# Tuning a helical minibinder against a YHS domain-containing protein

The most distinctive residue of this site was an arginine on a target loop, faced by two glutamates and a tyrosine from a 93-residue minibinder. The target was a YHS domain-containing protein from Pseudomonadota. Every structure and effect described here came from computational prediction, not measurement.

Target sequence: MTLTRRRAIAIALASMTAGFPVLAEELISTDSSNLALSGYDPVAYFTQSKPVEGSPDINLEWQGANWQFASPEHRAMFADNPDKYAPRYGGFCAGGMSLGRKTVVDPEAWMIVDGKLFMGGSHGAIAYMEKDTDEKIAKADKNWETLGVTN

Starting binder: MREIFERIYRLVREVLRRVLREYEDLPEDAREELREVLRELREAIDEGDEERARDRAEYLFIALDTYARFLPPRERRESRRLLREVERLLDRL

This is the structural model for those sequences.
């Protein structure tokens, strides 16, 4: 084993212990296999107005997470403009974000407001967001400035 | 409004108890966060801090409604019935 490989491994481990590059865990809500949005196609919410499961064979890595799509066309659309199609707040619950906390989501609980996708942890969380929506989105946007940073 | 918050507290405490018992895969840090927020709700109610009490109760509603999805069907239905009552009480605040 060369000295260069040992130094690289030690440097990577030190970086991981001193300030882990946890972009995927902090920026994108994922399962234990690093899969965003439980494998649902984020573009389909816009093009089909319903939750659609993606395929493991049609995927893209973005912001440290794995995203799946129902078609190569949707993957291409996402790749061209990920900020348009990715759910706000990394795919964490918008209701929870409006209250300053990260909460997991249900791909079946969603809404689109002003061309942006918002996820909820449940239908109840979406119903919560549907009351005073603009105010709650503004609170979620502000809280995301703190909770959405990489450390 | 204290009476409404007391009813909310009892309902969310019961749902939390069911979630902590029946949701086997709920991570320990999530369990601890839920317990902490319930304690903060209790404290806010005792102090008469209605803004903080509402904020904590709203969070518990959202989190518990989310986690109830992962309960066995009978427990999920029963927990969601309680959570619908919590939602109705929150709307009266």
């Amino acid at each position: 084993m060369t000295l260069t490989r040992r130094r690289a491994i030690a440097i990577a481990l030190a970086s991981m212990t001193a300030g882990f590059p946890v972009l995927a865990e902090e920026l994108i809500s994922t399962d234990s296999s690093n899969l965003a949005l439980s494998g649902y196609d984020p573009v389909a919410y816009f093009t089909q107005s319903k939750p659609v499961e993606g395929s493991p064979d049609i995927n893209l890595e973005w912001q440290g997470a794995n995203w799946q799509f129902a078609s190569p066309e949707h993957r291409a659309m996402f790749a061209d403009n990920p900020d348009k199609y990715a759910p706000r707040y990394g795919g964490f619950c918008a209701g929870g974000m409006s209250l300053g906390r990260k909460t997991v989501v249900d791909p079946e609980a969603w809404m689109i407001v002003d061309g942006k996708l918002f996820m909820g942890g449940s239908h109840g969380a979406i119903a919560y967001m549907e009351k005073d929506t603009d105010e709650k989105i503004a609170k979620a946007d502000k809280n995301w400035e703190t909770l959405g940073v990489t450390n | 409004m204290r009476e409404i918050f007391e009813r909310i507290y009892r309902l969310v405490r019961e749902v939390l108890r069911r979630v902590l018992r029946e949701y086997e895969d709920l991570p320990e840090d999530a369990r601890e966060e839920l317990r902490e927020v319930l304690r903060e709700l209790r404290e806010a109610i005792d102090e008469g801090d209605e803004e903080r009490a509402r904020d904590r109760a709203e969070y518990l509603f959202i989190a518990l409604d989310t986690y109830a999805r992962f309960l066995p069907p009978r427990e999920r239905r029963e927990s969601r019935r309680l959570l619908r009552e919590v939602e109705r009480l929150l709307d009266r605040l």

Each round mutated the working design, meaning the best binder so far. At the start, binder helix 3 supplied most contacts, with helix 2 reaching target Arg101 and helix 4 reaching target Lys131.

## Along helix 3

When glutamate in place of Asp55 and aspartate in place of Ile62 were introduced, the predicted complex was weaker. Ile62 had rested against target Gly95, Ala125 and Tyr128. The binder now sat differently, pairing Asp62 with target Lys131 and Glu55 with target Lys139, perhaps because a charge did not suit the isoleucine's nonpolar patch.

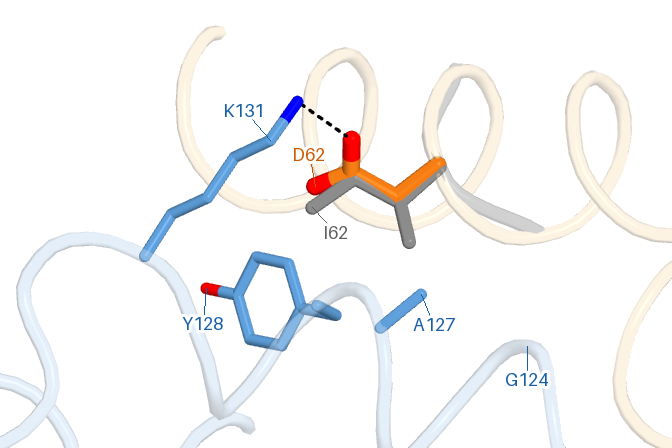
Aspartate (orange) in place of Ile62 (gray, old binder overlaid on the new pose), with target Ala127, Tyr128 and Lys131 in blue. The close-ups each come from a single predicted structure, whose polar contacts are dashed; the text goes by what most predictions agree on, which may be fewer bonds.

Tryptophan in place of Tyr59 was predicted to be favorable for binding. The tyrosine had leaned on target Arg101, while the larger ring covered Leu99 as well, probably burying more nonpolar surface. Trp59 joined the working design.

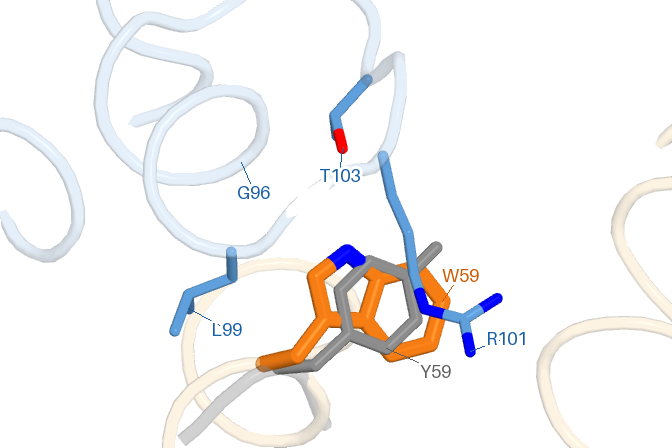
Tryptophan in place of Tyr59, with target Gly96, Leu99, Arg101 and Thr103.

Tryptophan in place of Arg56 plus valine in place of Arg69: a far worse predicted binder, with no reliable placement on the target. Arg56 had sat near the like charge of target Arg101, whereas Arg69 had formed a salt bridge with target Asp106, making the second mutation the likelier cause.

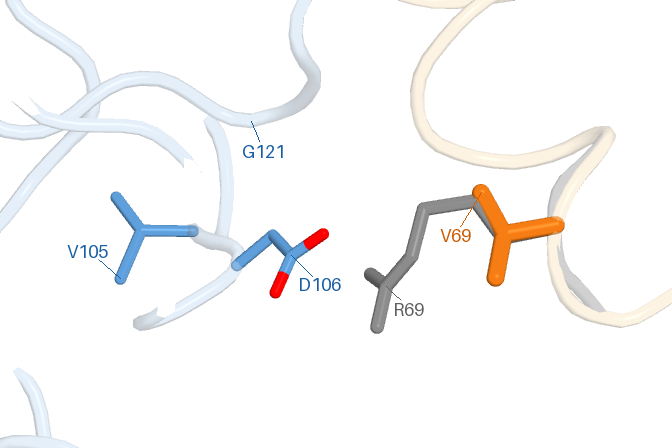
Valine in place of Arg69, overlaid on the earlier pose, with target Val105, Asp106 and Gly121.

On the next prediction, histidine in place of Phe61 with phenylalanine in place of Tyr67 made binding much weaker. Phe61 had lain against target Gly124, and Tyr67 had only grazed target Val104. Glycine leaves backbone exposed for a flat, nonpolar ring to cover, but the new complex was too uncertain to blame either mutation.

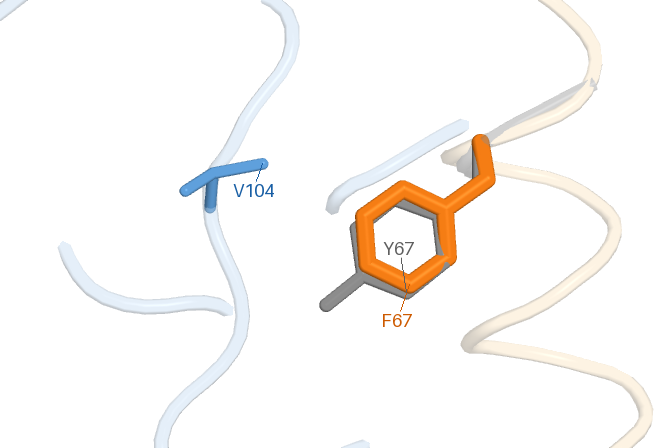
Phenylalanine in place of Tyr67, overlaid on the earlier pose, with target Val104.

## Helices 2 and 3 and their polar partners

The mutant with leucine in place of Glu33 had greatly diminished predicted binding. This helix 2 glutamate had formed a salt bridge with target Arg101. Leucine hardly reached the arginine and could not balance its charge.

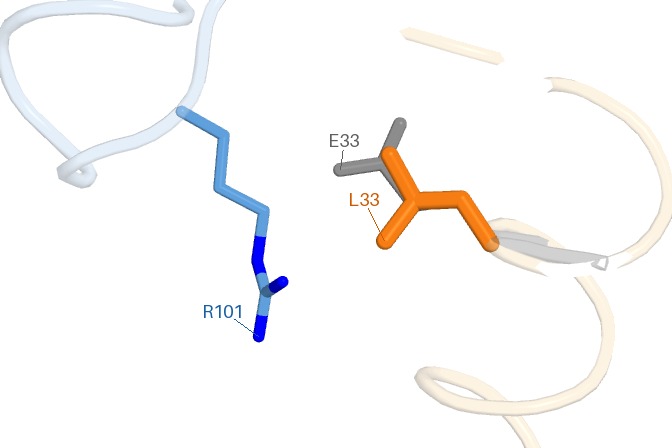
Leucine in place of Glu33 beside target Arg101, with the old binder overlaid on the new pose.

Versus the working design, the variant with arginine in place of Glu58 and alanine in place of Arg69 was predicted to be much the weaker binder. Its position was unresolved. Glu58 had touched target Leu99 and hydrogen-bonded to target Tyr128, so this round altered that contact while also removing the charge facing target Asp106.

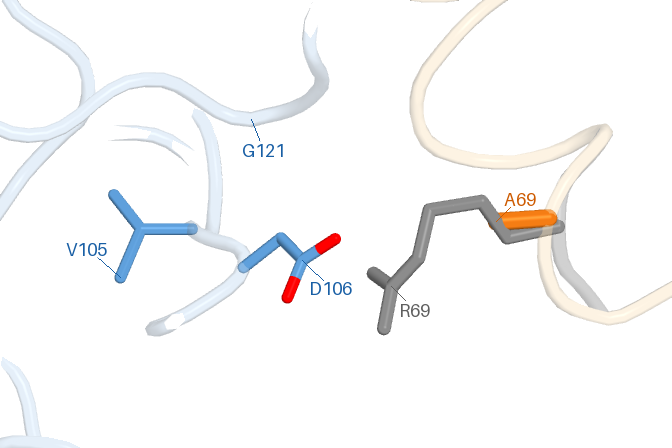
Alanine in place of Arg69, overlaid on the earlier pose, with target Val105, Asp106 and Gly121.

When aspartate in place of Glu58 and proline in place of Ile62 were introduced, the modelled complex was far weaker and had no dependable geometry. Both original residues had contacted target Tyr128. Aspartate has less reach and proline disrupts helices, so either could have been responsible.

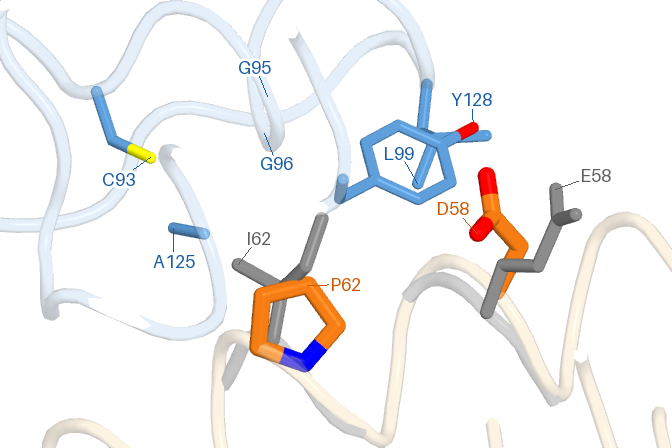
Proline in place of Ile62 and aspartate in place of Glu58, overlaid on the earlier pose, with target Gly95, Leu99, Ala125 and Tyr128.

Tyrosine in place of Phe61 with phenylalanine in place of Thr66 was computed to be highly unfavorable for binding. Thr66 had hydrogen-bonded to the backbone of target Gly121. Phenylalanine lacks that hydroxyl and may have crowded the loop, though no trustworthy arrangement emerged to confirm this.

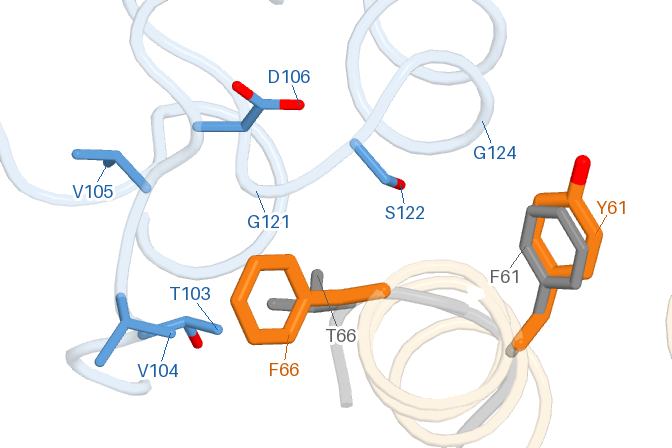
Phenylalanine in place of Thr66 and tyrosine in place of Phe61, with target Thr103, Gly121 and Gly124.

Serine in place of Glu33: a worse predicted binder. Serine made no lasting contact with the target. With both a small polar residue and leucine falling short here, the charge pairing with target Arg101 seemed to be what mattered.

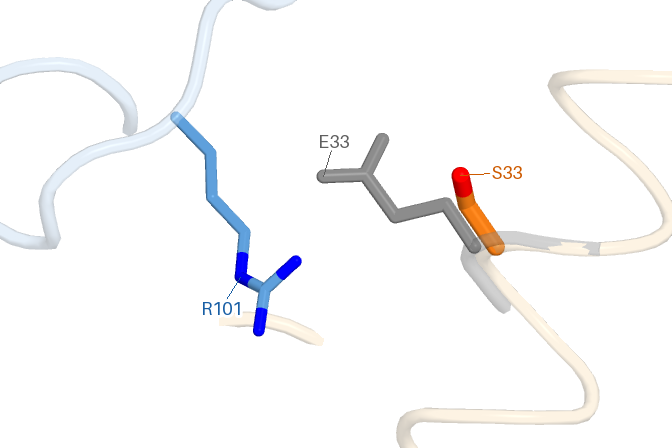
Serine in place of Glu33, with target Arg101.

## The target loops at Asp106 and Ser122

As predicted, the effect of threonine in place of Asp65 with histidine in place of Arg69 was much weaker binding, and the binder's placement became uncertain. Asp65 had hydrogen-bonded to target Ser122 and the Gly124 backbone. A carboxylate suits such a spot at the start of a helix, but the Arg69 salt bridge was given up too.

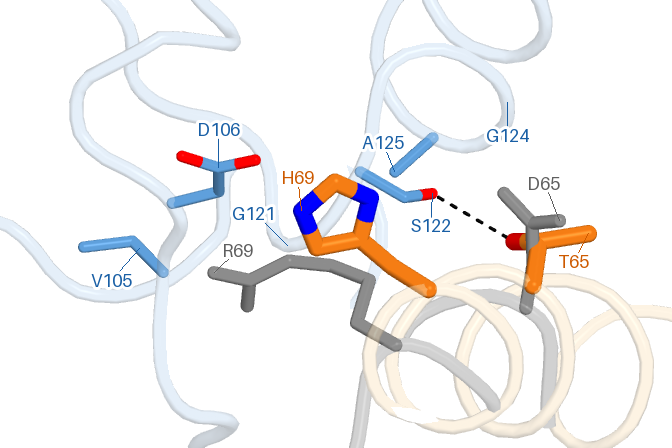
Threonine in place of Asp65 and histidine in place of Arg69, with target Asp106, Ser122 and Gly124.

The mutant with only tyrosine in place of Arg69 showed sharply diminished predicted binding and no convincing docked position. This isolated position 69, suggesting that target Asp106 needed a long, positive partner that a neutral ring could not imitate.

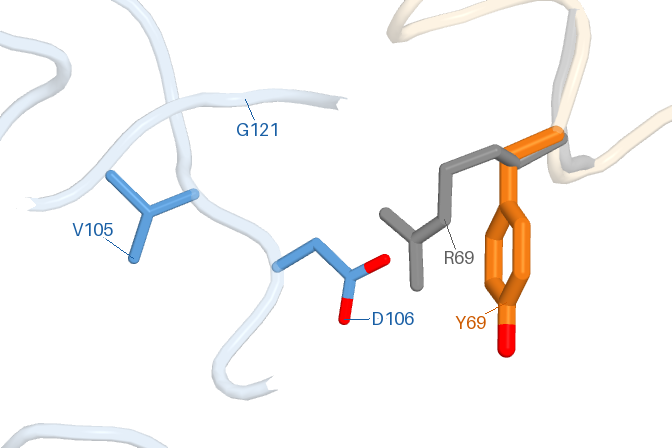
Tyrosine in place of Arg69, overlaid on the earlier pose, with target Val105, Asp106 and Gly121.

Versus the working design, the variant with threonine in place of Phe61 and histidine in place of Arg69 was expected to bind far more weakly. It could not be placed reliably either. Histidine, short and mostly neutral, was probably a poor partner for target Asp106, and the ring over target Gly124 was also gone.

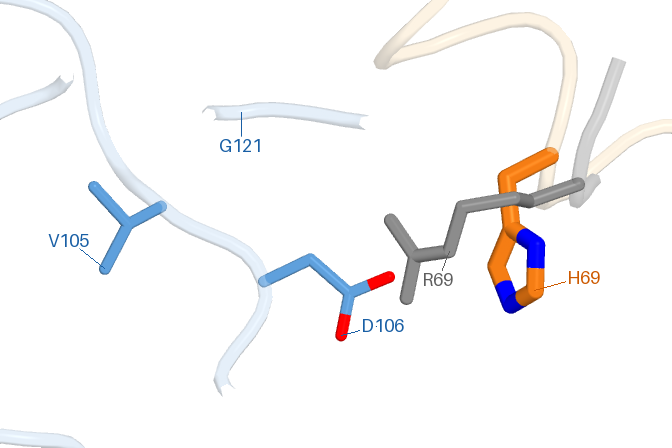
Histidine in place of Arg69, with target Val105, Asp106 and Gly121.

## Around target Leu99 and Tyr128

When glutamate in place of Asp55 and arginine in place of Tyr67 were introduced, the predicted complex was tighter, and both were kept. Asp55 had only brushed target Leu99, whereas the longer glutamate settled against it. Arg67, like the tyrosine, scarcely met target Val104. Neither mutation was isolated, but the result suggested that Asp62 had been the problem in the first round.

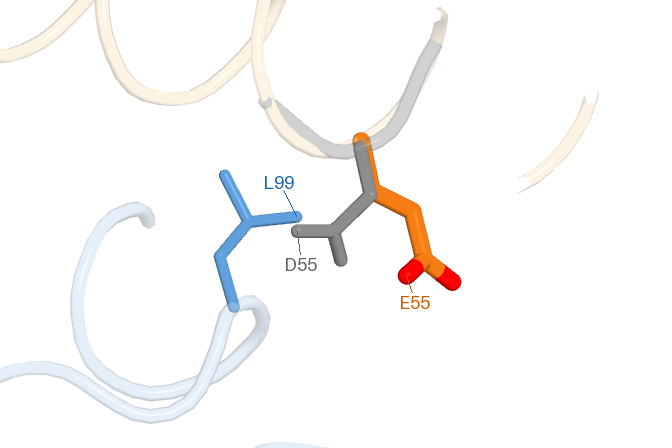
Glutamate in place of Asp55 beside target Leu99, with the old binder overlaid on the new pose.

Tyrosine in place of both Glu32 and Glu58 was predicted to be strongly unfavorable for binding. Position 32, on helix 2, had no stable target contact before or after. Tyr58 still touched target Tyr128 but lacked the hydrogen bond, and binder Glu87 lost its salt bridge to target Lys131. Both losses may have contributed.

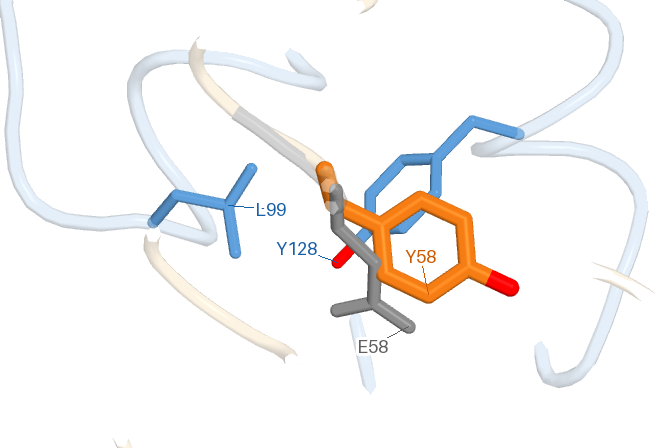
Tyrosine in place of Glu58, with target Leu99 and Tyr128.

Alanine in place of Trp59 plus histidine in place of Phe61: a much worse binder as modelled. Ala59 reached target Leu99 but not Arg101, His61 held no steady contact, and binder Asp65 no longer nestled against target Ser122. The pair probably left too much of the site uncovered.

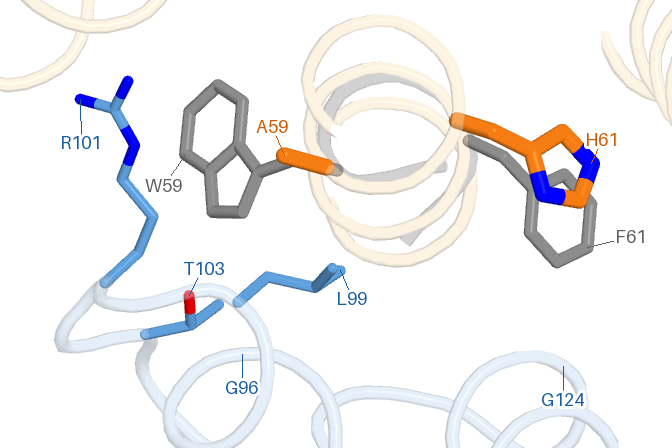
Alanine in place of Trp59 and histidine in place of Phe61, with target Leu99, Arg101 and Gly124.

On the next prediction, tyrosine in place of Glu55 made binding weaker. The ring still lay against target Leu99, but the binder shifted, possibly to accommodate the extra bulk.

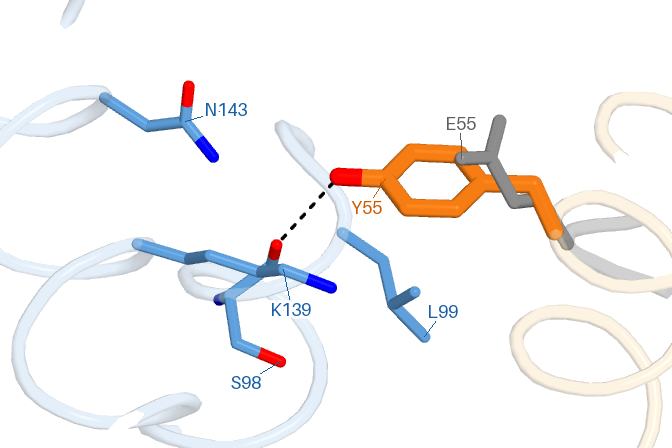
Tyrosine in place of Glu55, with target Ser98, Leu99, Lys139 and Asn143.

## The flanks and center of the site

The mutant with histidine in place of Arg56 and tryptophan in place of Glu87 had enhanced predicted binding and became the working design. His56 made no persistent contact, but the change removed a positive charge near target Arg101. On helix 4, Trp87 traded a salt bridge with target Lys131 for packing against Ala127 and Tyr128. Less repulsion, more buried surface or both could explain the gain.

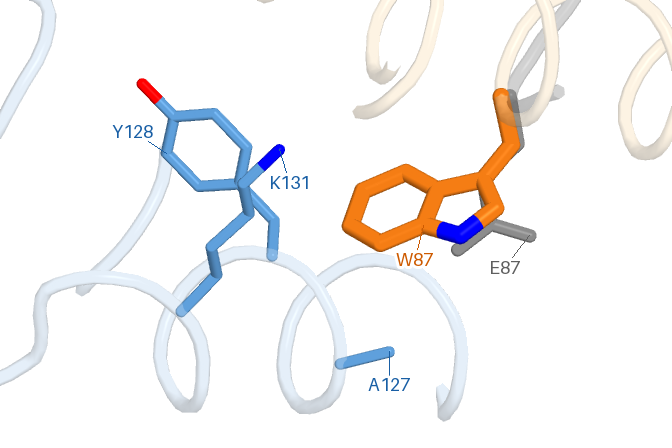
Tryptophan in place of Glu87, with target Ala127, Tyr128 and Lys131.

Versus that working design, the variant with arginine in place of Val37 and serine in place of Asp65 was computed to be much the weaker binder. Val37, on helix 2, had skimmed target Arg101, where Arg37 now brought a like charge. Ser65 lost the hydrogen bonds to target Ser122 and Gly124. Elsewhere, binder Glu40 parted from target Arg101, Glu55 left target Leu99, and Trp59 lost a hydrogen bond to target Thr103, suggesting a broadly loosened interface.

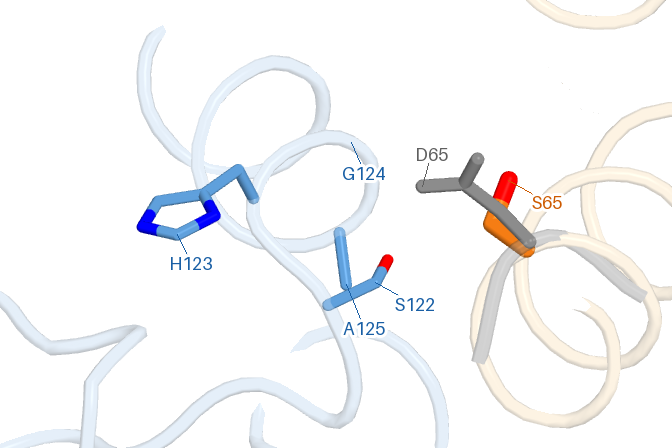
Serine in place of Asp65, with target Ser122, His123, Gly124 and Ala125.

## What this target wants from a binder

The best design carried Glu55, His56, Trp59, Arg67 and Trp87. It was predicted to bind far better than the start, with a confidently modelled interface.

Final binder: MREIFERIYRLVREVLRRVLREYEDLPEDAREELREVLRELREAIDEGDEERAREHAEWLFIALDTRARFLPPRERRESRRLLREVWRLLDRL

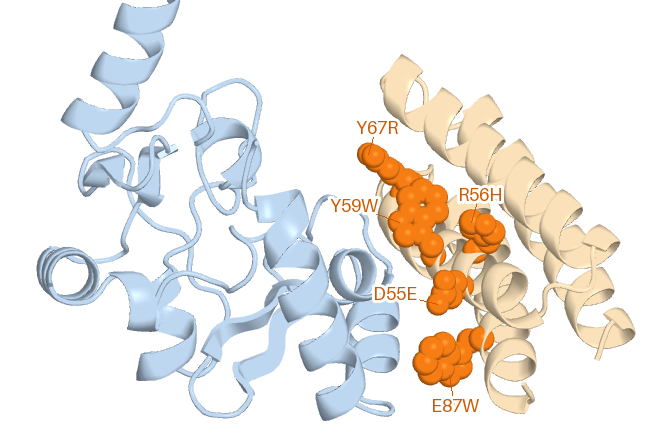
The final complex, with the target pale blue, the binder pale orange and the side chains changed from the start as orange spheres.

The predictions favored matched charges and hydrogen bonds: acidic binder residues at 33 and 40 facing target Arg101, arginine at 69 for target Asp106, aspartate at 65 for target Ser122 and Gly124, threonine at 66 for target Gly121, and glutamate at 58 for target Tyr128. Binder Asp91 paired with target Lys131, though, like Glu40, it was never varied.

For packing, they favored tryptophan at 59 across target Leu99 and Arg101, glutamate at 55 beside that leucine, phenylalanine at 61 over target Gly124, and isoleucine at 62 and tryptophan at 87 against target Tyr128. The evidence was clearest at 33, 55, 59 and 69, which were each mutated alone.

They disfavored removing the charge at 33 or 69 and putting tyrosine at 55. Paired mutations also argued, less directly, against positive charge near target Arg101, aspartate or proline at 62, and a bulky ring at 66.